Designing a minibinder against a Sphingomonas DUF3617 protein

Our target was a DUF3617 domain-containing protein from Sphingomonas, and the sequence used may represent just one domain of it.

Target sequence: MKPRLFLLAAALPLAACSGDIDLTNASIAEVADATASLEKPEAGQWRTDTRVVSFDAGADKTPAAAAIRDQVGDTATTEACLTEEEAGKPLFGDLSTAAGANCRFRRFALKGEQLDAEMACRNASGETLTVSQKGRYSASAVDLTATVRRGGIAAQAGGMVTRIVARRTGDCAEE

The site combined strands and helices. The target's strands offered hydrophobic side chains such as F55, L129, V148 and M160, alongside the polar Q133 and charged R150. Helical stretches around its I68 and L95 added more nonpolar surface.

We began with a helical binder of 66 residues, which could not be placed reliably on the target: MTEEEKKKKIEDEIEVKYMKKYLKARNAKEWAETKKEAIKALKKHGIELAKSMDNLFWIDDAAMKN

The predicted pose of the binder on its target:
């Protein structure tokens, strides 16, 4: 009997199954493909707290921009059932409709539960958009800081920082 | 109040309502649904979605228009 060999073999599969992803200058399709085998979110009841941490409207003076500014610092809480059907959908495949958009991931890294992703987009007018997400991502919990920044012309520069904290709280209520 | 002023007021009210809902969205599906609802509500009044709302959440617009 060689129990030490069995322990070493068990340790190797754990290291190989870490599922680390680290992509640079990748298309949305490449990120969707790389993330297709990731552990899906657990189906069940989820609670999500979203808070706008900061907001720079730039030159935008619309009432909609004012409504965002008025909510800075406030936490919005939602609860919803994530069904098994919804949980089984591709995680980042929902971004696959962006394949025709002028967007690329400057970086997409998911190492264990640590997410560090940045996507940059440019439209035909020369306006730019950068979306960054950093923090913890797992099948049962999310704690991310999302940063959206707009640019291209300095007078239109602006952005928003949001914190998203979500967790599975149990099974869905019947019906 | 002129007809243009009435239309602008309706546009502003709808955009504020749906921007608040958008900020509560948990995922890309809810973002897309909220945008569709906003566009539909504006179309009932002959109004196109304001560029400022598109610019703040441009990734959704760029991603979904293809």
């Amino acid at each position: 009997m060689k129990p030490r060999l069995f322990l070493l073999a068990a340790a190797l599969p754990l290291a190989a199954c870490s599922g680390d992803i680290d992509l640079t200058n990748a298309s949305i399709a490449e990120v969707a493909d790389a993330t297709a085998s990731l552990e899906k979110p657990e189906a069940g009841q989820w609670r999500t707290d979203t808070r706008v941490v900061s907001f720079d409207a730039g030159a935008d003076k619309t009432p909609a921009a004012a409504a965002i500014r008025d909510q800075v610092g406030d936490t919005a809480t939602t609860e919803a059932c994530l069904t098994e059907e919804e949980a089984g959908k591709p995680l980042f495949g929902d971004l696959s409709t962006a394949a025709g958009a002028n967007c690329r991931f400057r970086r997409f890294a998911l190492k264990g539960e640590q997410l560090d992703a940045e996507m940059a987009c440019r439209n035909a007018s020369g306006e730019t958009l950068t979306v960054s997400q950093k923090g913890r991502y797992s099948a049962s919990a999310v704690d991310l800081t999302a940063t959206v920044r707009r640019g291209g012309i300095a007078a239109q520069a602006g952005g928003m920082v949001t914190r998203i904290v979500a967790r599975r709280t149990g099974d869905c209520a019947e019906e | 109040m002129t007809e243009e002023e009435k239309k602008k007021k309706i546009e502003d009210e709808i955009e504020v309502k749906y921007m608040k809902k958008y900020l509560k969205a948990r995922n890309a599906k809810e973002w897309a649904e909220t945008k569709k609802e906003a566009i539909k509500a504006l179309k009932k009044h002959g109004i196109e979605l304001a560029k400022s709302m598109d610019n703040l959440f441009w990734i959704d617009d760029a991603a979904m228009k293809n």

All structures and effects on binding here were predicted rather than measured, and they may be mistaken. Each mutant was made from the best design up to that point, which we will call the parent, and was compared with it.

1. Changing the binder's W to Q at position 58, in its third helix, was computed to be unfavorable. A large aromatic ring gave way to a smaller, polar amide. Neither version had a dependable placement on the target, so no contacts could explain the difference, and W58 stayed.

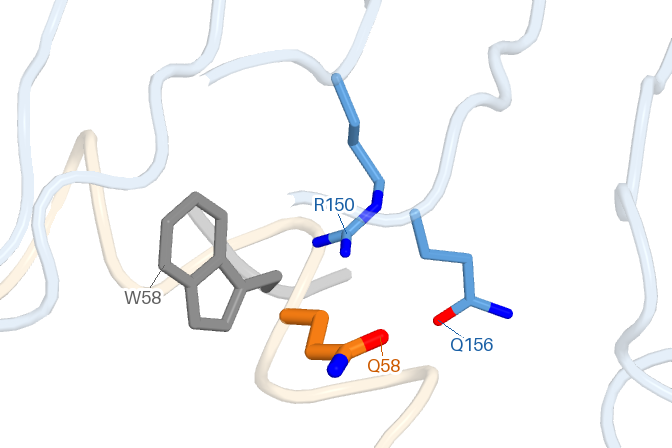
W to Q at position 58 near target R150 and Q156, with the old binder overlaid on the new pose, the old side chain gray, the new one orange and target residues blue. Dashes in these pictures mark polar contacts in a single prediction; the text goes by what most predictions agree on, which may be fewer bonds.

2. The substitution of I to M at position 59, in the same helix, was computed to be strongly favorable. The binder now took up a defined position, with M59 lying against target F55, V148, R150, G159 and M160. Isoleucine branches close to the backbone, whereas methionine is longer and more flexible, so it probably fitted this largely nonpolar patch in a way isoleucine could not. This mutant became the parent.

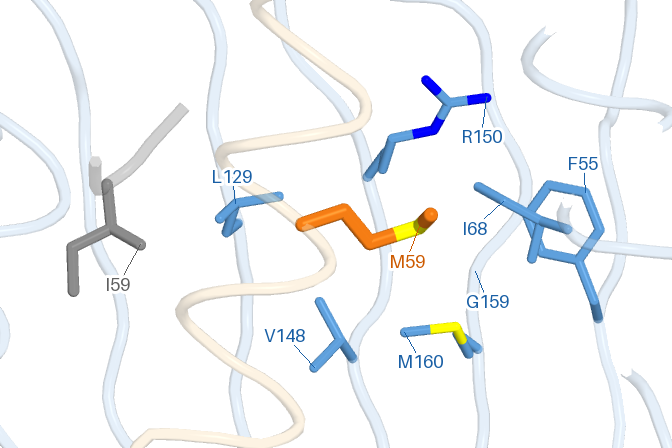
I to M at position 59, with the old binder overlaid on the new pose, among target F55, V148, R150 and M160.

3. Two substitutions in the first helix, D to F at position 12 and M to V at position 19, were together computed to be highly unfavorable. In the parent, binder D12 rested on target P63, and binder M19 covered target A64, A67 and I68. The mutant had no reliable placement. Valine may have been too short to reach that helix, or phenylalanine too bulky, but the pair could not tell us which. Neither was kept.

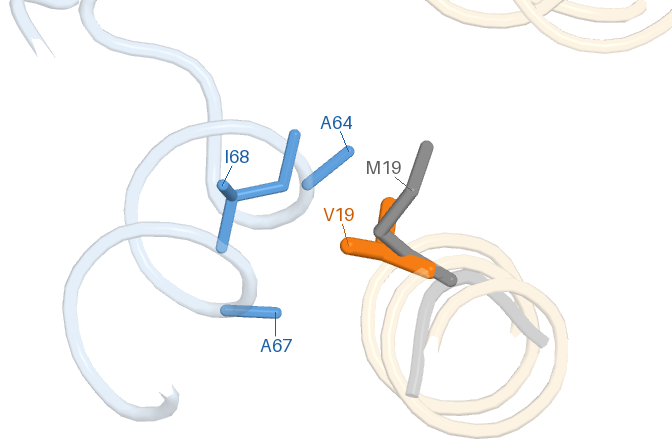
M to V at position 19, overlaid on the parent's pose beside target A64, A67 and I68.

4. On its own, D to E at position 12 came out essentially neutral in the computation. Both acidic side chains lay against target P63, so the extra length seemed to matter little. Elsewhere, binder A63 replaced binder D60 in touching target M160, and binder M19 let go of target A67. The parent stayed as it was.

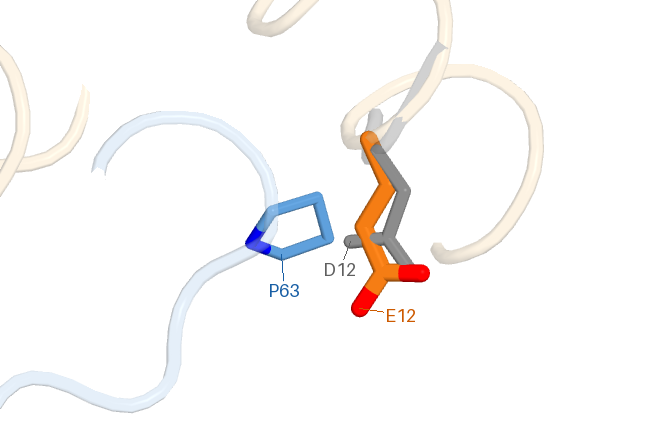
D to E at position 12, next to target P63.

5. In the binder's terminal loop, K to S at position 65 was computed to be very unfavorable. The lysine had no lasting contact, and the serine only grazed target L95. The larger changes lay elsewhere: binder N55 lost its hydrogen bond to target R150, binder A63 lost its backbone hydrogen bond to target T162, and binder D60 left target M160. Binder L56 did gain contact with target F55, but the missing hydrogen bonds plausibly outweighed that. The mutant was set aside.

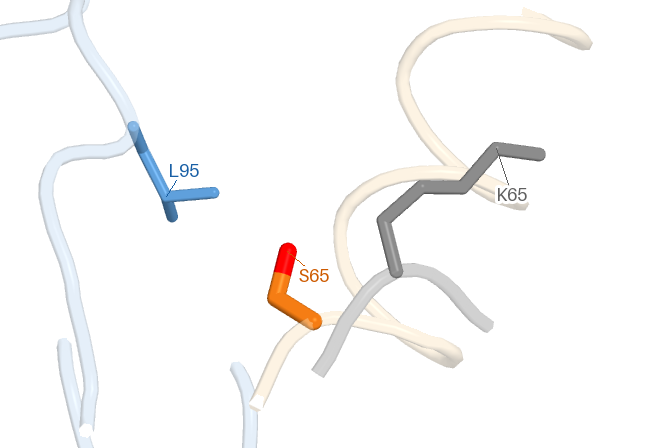
K to S at position 65, with target L95.

6. Combining E to F at position 15 with M to Q at position 59 was computed to be strongly unfavorable. Binder E15, in the first helix, had only brushed target T62, P63 and A64, while binder M59 had occupied the patch around target F55, V148 and M160. Afterward, no clear binding mode remained. A polar amide would be expected to suit that patch poorly, although the phenylalanine may have contributed too. Both substitutions were dropped.

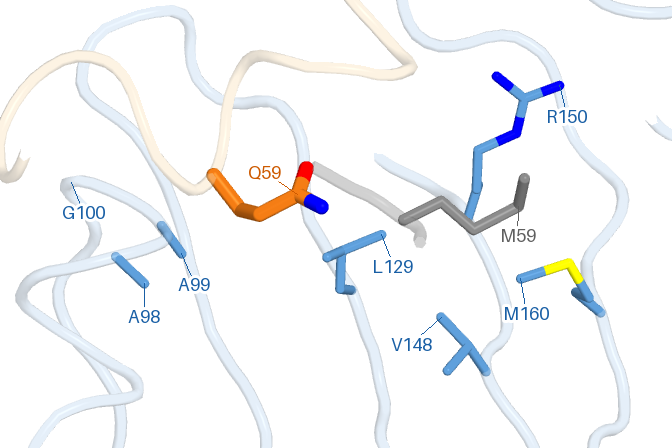
M to Q at position 59, superimposed on the parent's pose near target L129, V148, R150 and M160.

7. Going from W to F at position 58 was computed to be unfavorable. The tryptophan had spread across target A99, A101, C121 to N123 and E127 to L129. Phenylalanine kept L129 and otherwise met target L95 and R150, while its binder neighbor M59 lost touch with target V148 and R150. Since glutamine had also fared worse here, the likely preference was for tryptophan's broad double ring, which was retained.

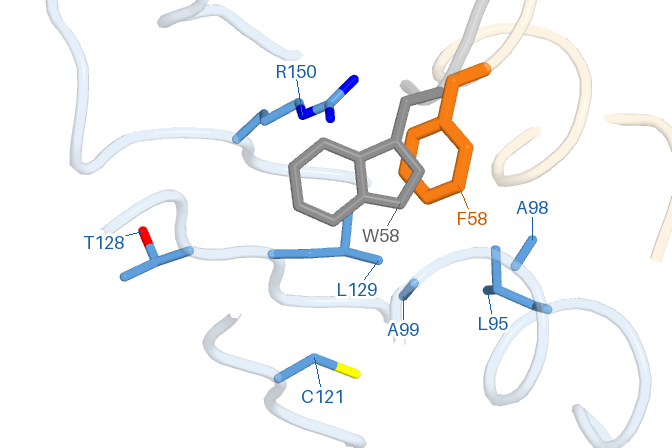
W to F at position 58, among target L95, A99, C121, L129 and R150.

8. The pair E to F at position 15 and L to Y at position 56 was computed to be highly unfavorable. In the parent, binder E15 skimmed the target around P63, and L56 of the third helix nestled against target A64, A65 and I68. The mutant could not be positioned with any certainty and was discarded. Tyrosine may have crowded the space that leucine filled, but its effect could not be separated from that of the phenylalanine.

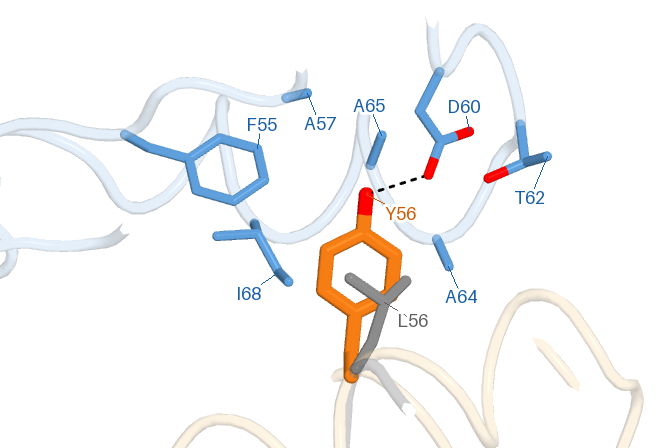
L to Y at position 56, beside target F55, A64, A65 and I68.

9. Another pair, D to E at position 12 and L to F at position 56, was computed to be very unfavorable. The arrangement with binder D12 on target P63 and binder L56 on target A64, A65 and I68 gave way to an uncertain one. Because the glutamate alone had been neutral, suspicion fell mainly on position 56, where a rigid ring probably fitted less well than leucine. The parent was unchanged.

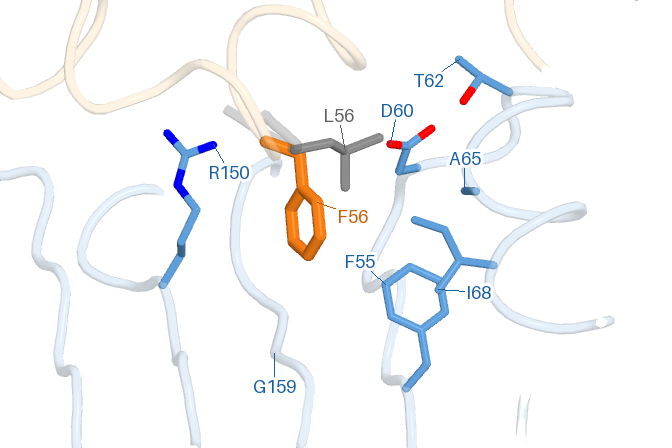
L to F at position 56, near target F55, T62, A65 and I68.

10. In the third helix, A to L at position 62 was computed to be unfavorable by a wide margin. The alanine's methyl group had sat against target V148, and with leucine the binder had no trustworthy placement. The helix probably approached the target too closely here to admit a larger side chain, and alanine remained.

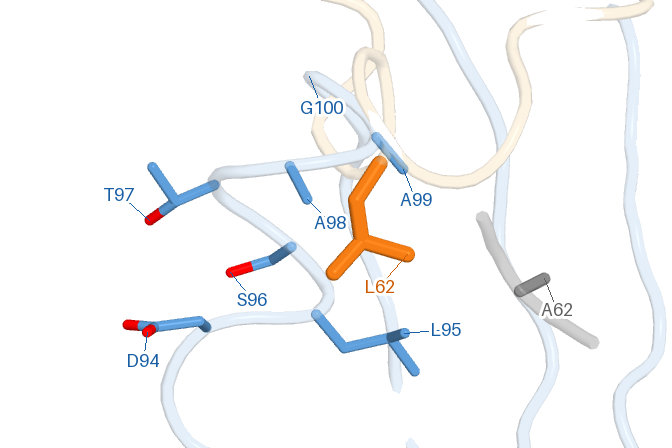
A to L at position 62, overlaid on the parent's pose alongside target D94 through G100.

11. Replacing K with M, that is K to M at position 24 in the first helix, was computed to be strongly unfavorable. The lysine had made only glancing contact with target Q71, yet the mutant had no settled position on the target. So faint a contact did not explain so large an effect. The substitution was not carried forward.

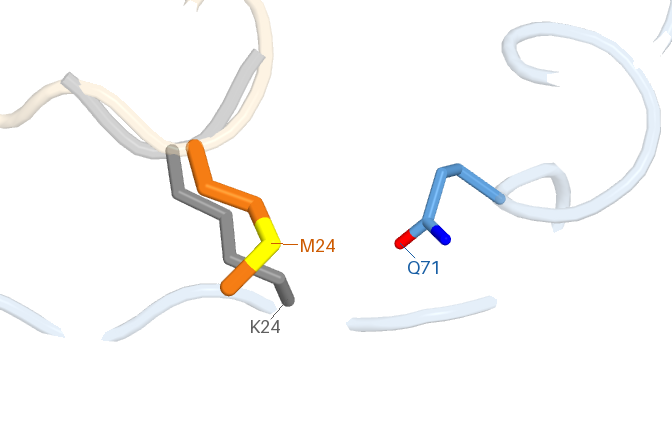
K to M at position 24, superimposed on the parent's pose by target Q71.

12. The change of D to I at position 60, in the third helix, was computed to be highly favorable. Aspartate had touched target M160, whereas isoleucine bridged M160 and target I68. Holding a carboxylate against nonpolar surface costs it hydration, so the gain likely came from removing that cost and adding hydrophobic packing. Although binder W58 lost contact with target A101, this mutant became the parent, carrying M59 and I60.

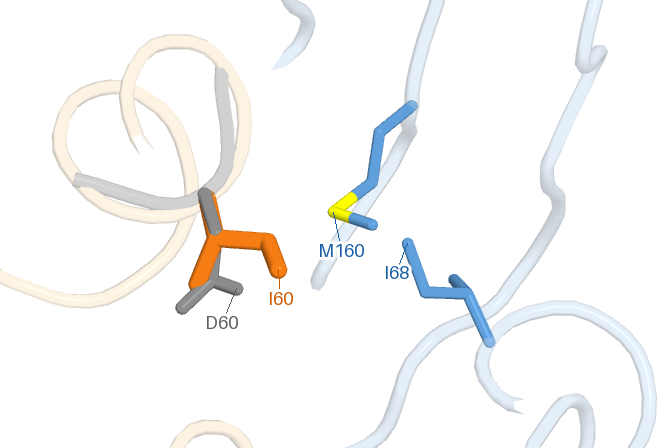
D to I at position 60, with target I68 and M160.

13. With K to Q at position 24, the computed outcome was about even. In this parent the lysine lightly touched target T78. Glutamine formed a hydrogen bond to target Q71, while binder R26 lost its packing against target T78, and these effects may have canceled. Taken with the methionine result, this suggested that the position preferred a polar side chain, charged or not. The parent kept its lysine.

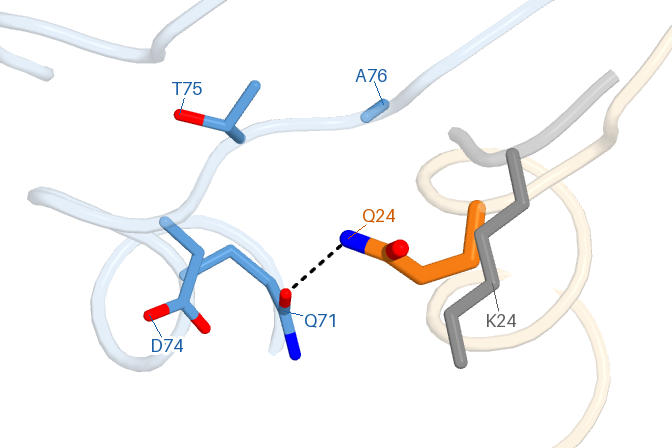
K to Q at position 24, near target Q71, D74, T75 and A76.

14. At the binder's tail, K to S at position 65 together with N to V at position 66 was computed to be favorable. Previously, binder K65 had no persistent partner and binder N66 leaned on target L95. Now S65 took over L95 and made a backbone hydrogen bond to target Q133, while V66 reached target Y137, V142 and I164. Binder K20 lost contact with target A67. Serine alone had done much worse in an earlier parent, so valine may have anchored the tail where serine could be useful. However, valine was never tried alone, and the parent had since acquired I60. Both substitutions went forward.

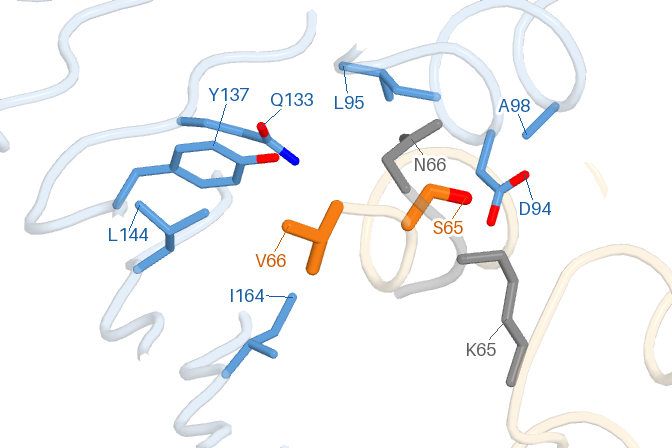
K to S at position 65 and N to V at position 66, among target L95, Q133, Y137 and I164.

15. In the third helix, A to M at position 63 was computed to be unfavorable. Alanine had touched target M160 and made a backbone hydrogen bond to target T162. Methionine lay against target V148, M160 and T162, with its backbone bonding to target Q133 instead. Meanwhile, binder I60 lost target I68 and M160, and binder M59 lost target G159. The larger side chain apparently made its contacts at its neighbors' expense, and alanine was kept.

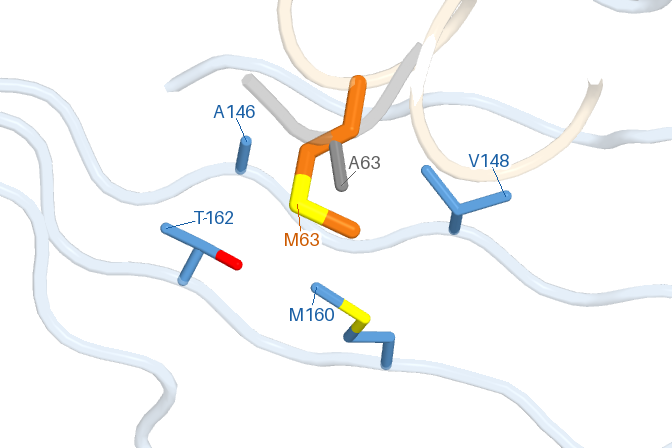
A to M at position 63, beside target A146, V148, M160 and T162.

The best design overall was mutant 14, which differed from the start in carrying M59, I60, S65 and V66. It was computed to be far more favorable than the starting binder, and its interface was predicted with confidence.

Final sequence: MTEEEKKKKIEDEIEVKYMKKYLKARNAKEWAETKKEAIKALKKHGIELAKSMDNLFWMIDAAMSV

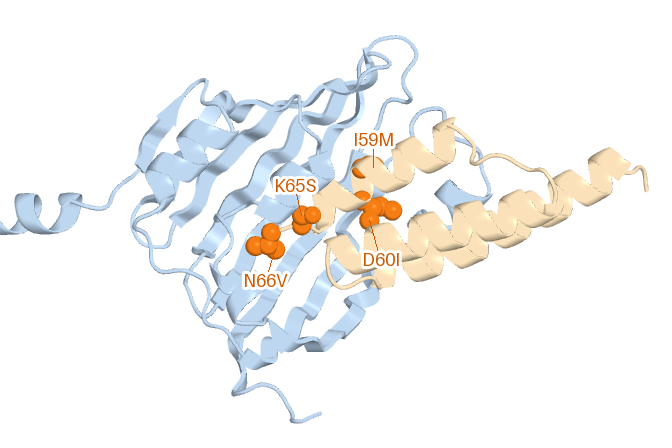
The whole final complex, with the target pale blue, the binder pale orange and the side chains that differ from the start as orange spheres.

So what did this target want from a binder? The predictions favored a third helix with a hydrophobic face of a particular shape: broad tryptophan at 58, flexible methionine at 59 against target F55, V148 and M160, and isoleucine at 60 spanning target I68 and M160. They also favored serine and valine together at 65 and 66, with the valine on the target's Y137, V142 and I164 patch. In the final model, binder M19 and L23 added packing around target I68, and binder N55 hydrogen-bonded to target E127 and R150, though none of these was tested alone.

Added bulk was no general recipe. The predictions favored keeping alanine at binder positions 62 and 63 and a polar residue at 24. On the less certain evidence of paired substitutions, they also argued against an aromatic ring at 15 or 56, a shorter side chain at 19 and a polar one at 59.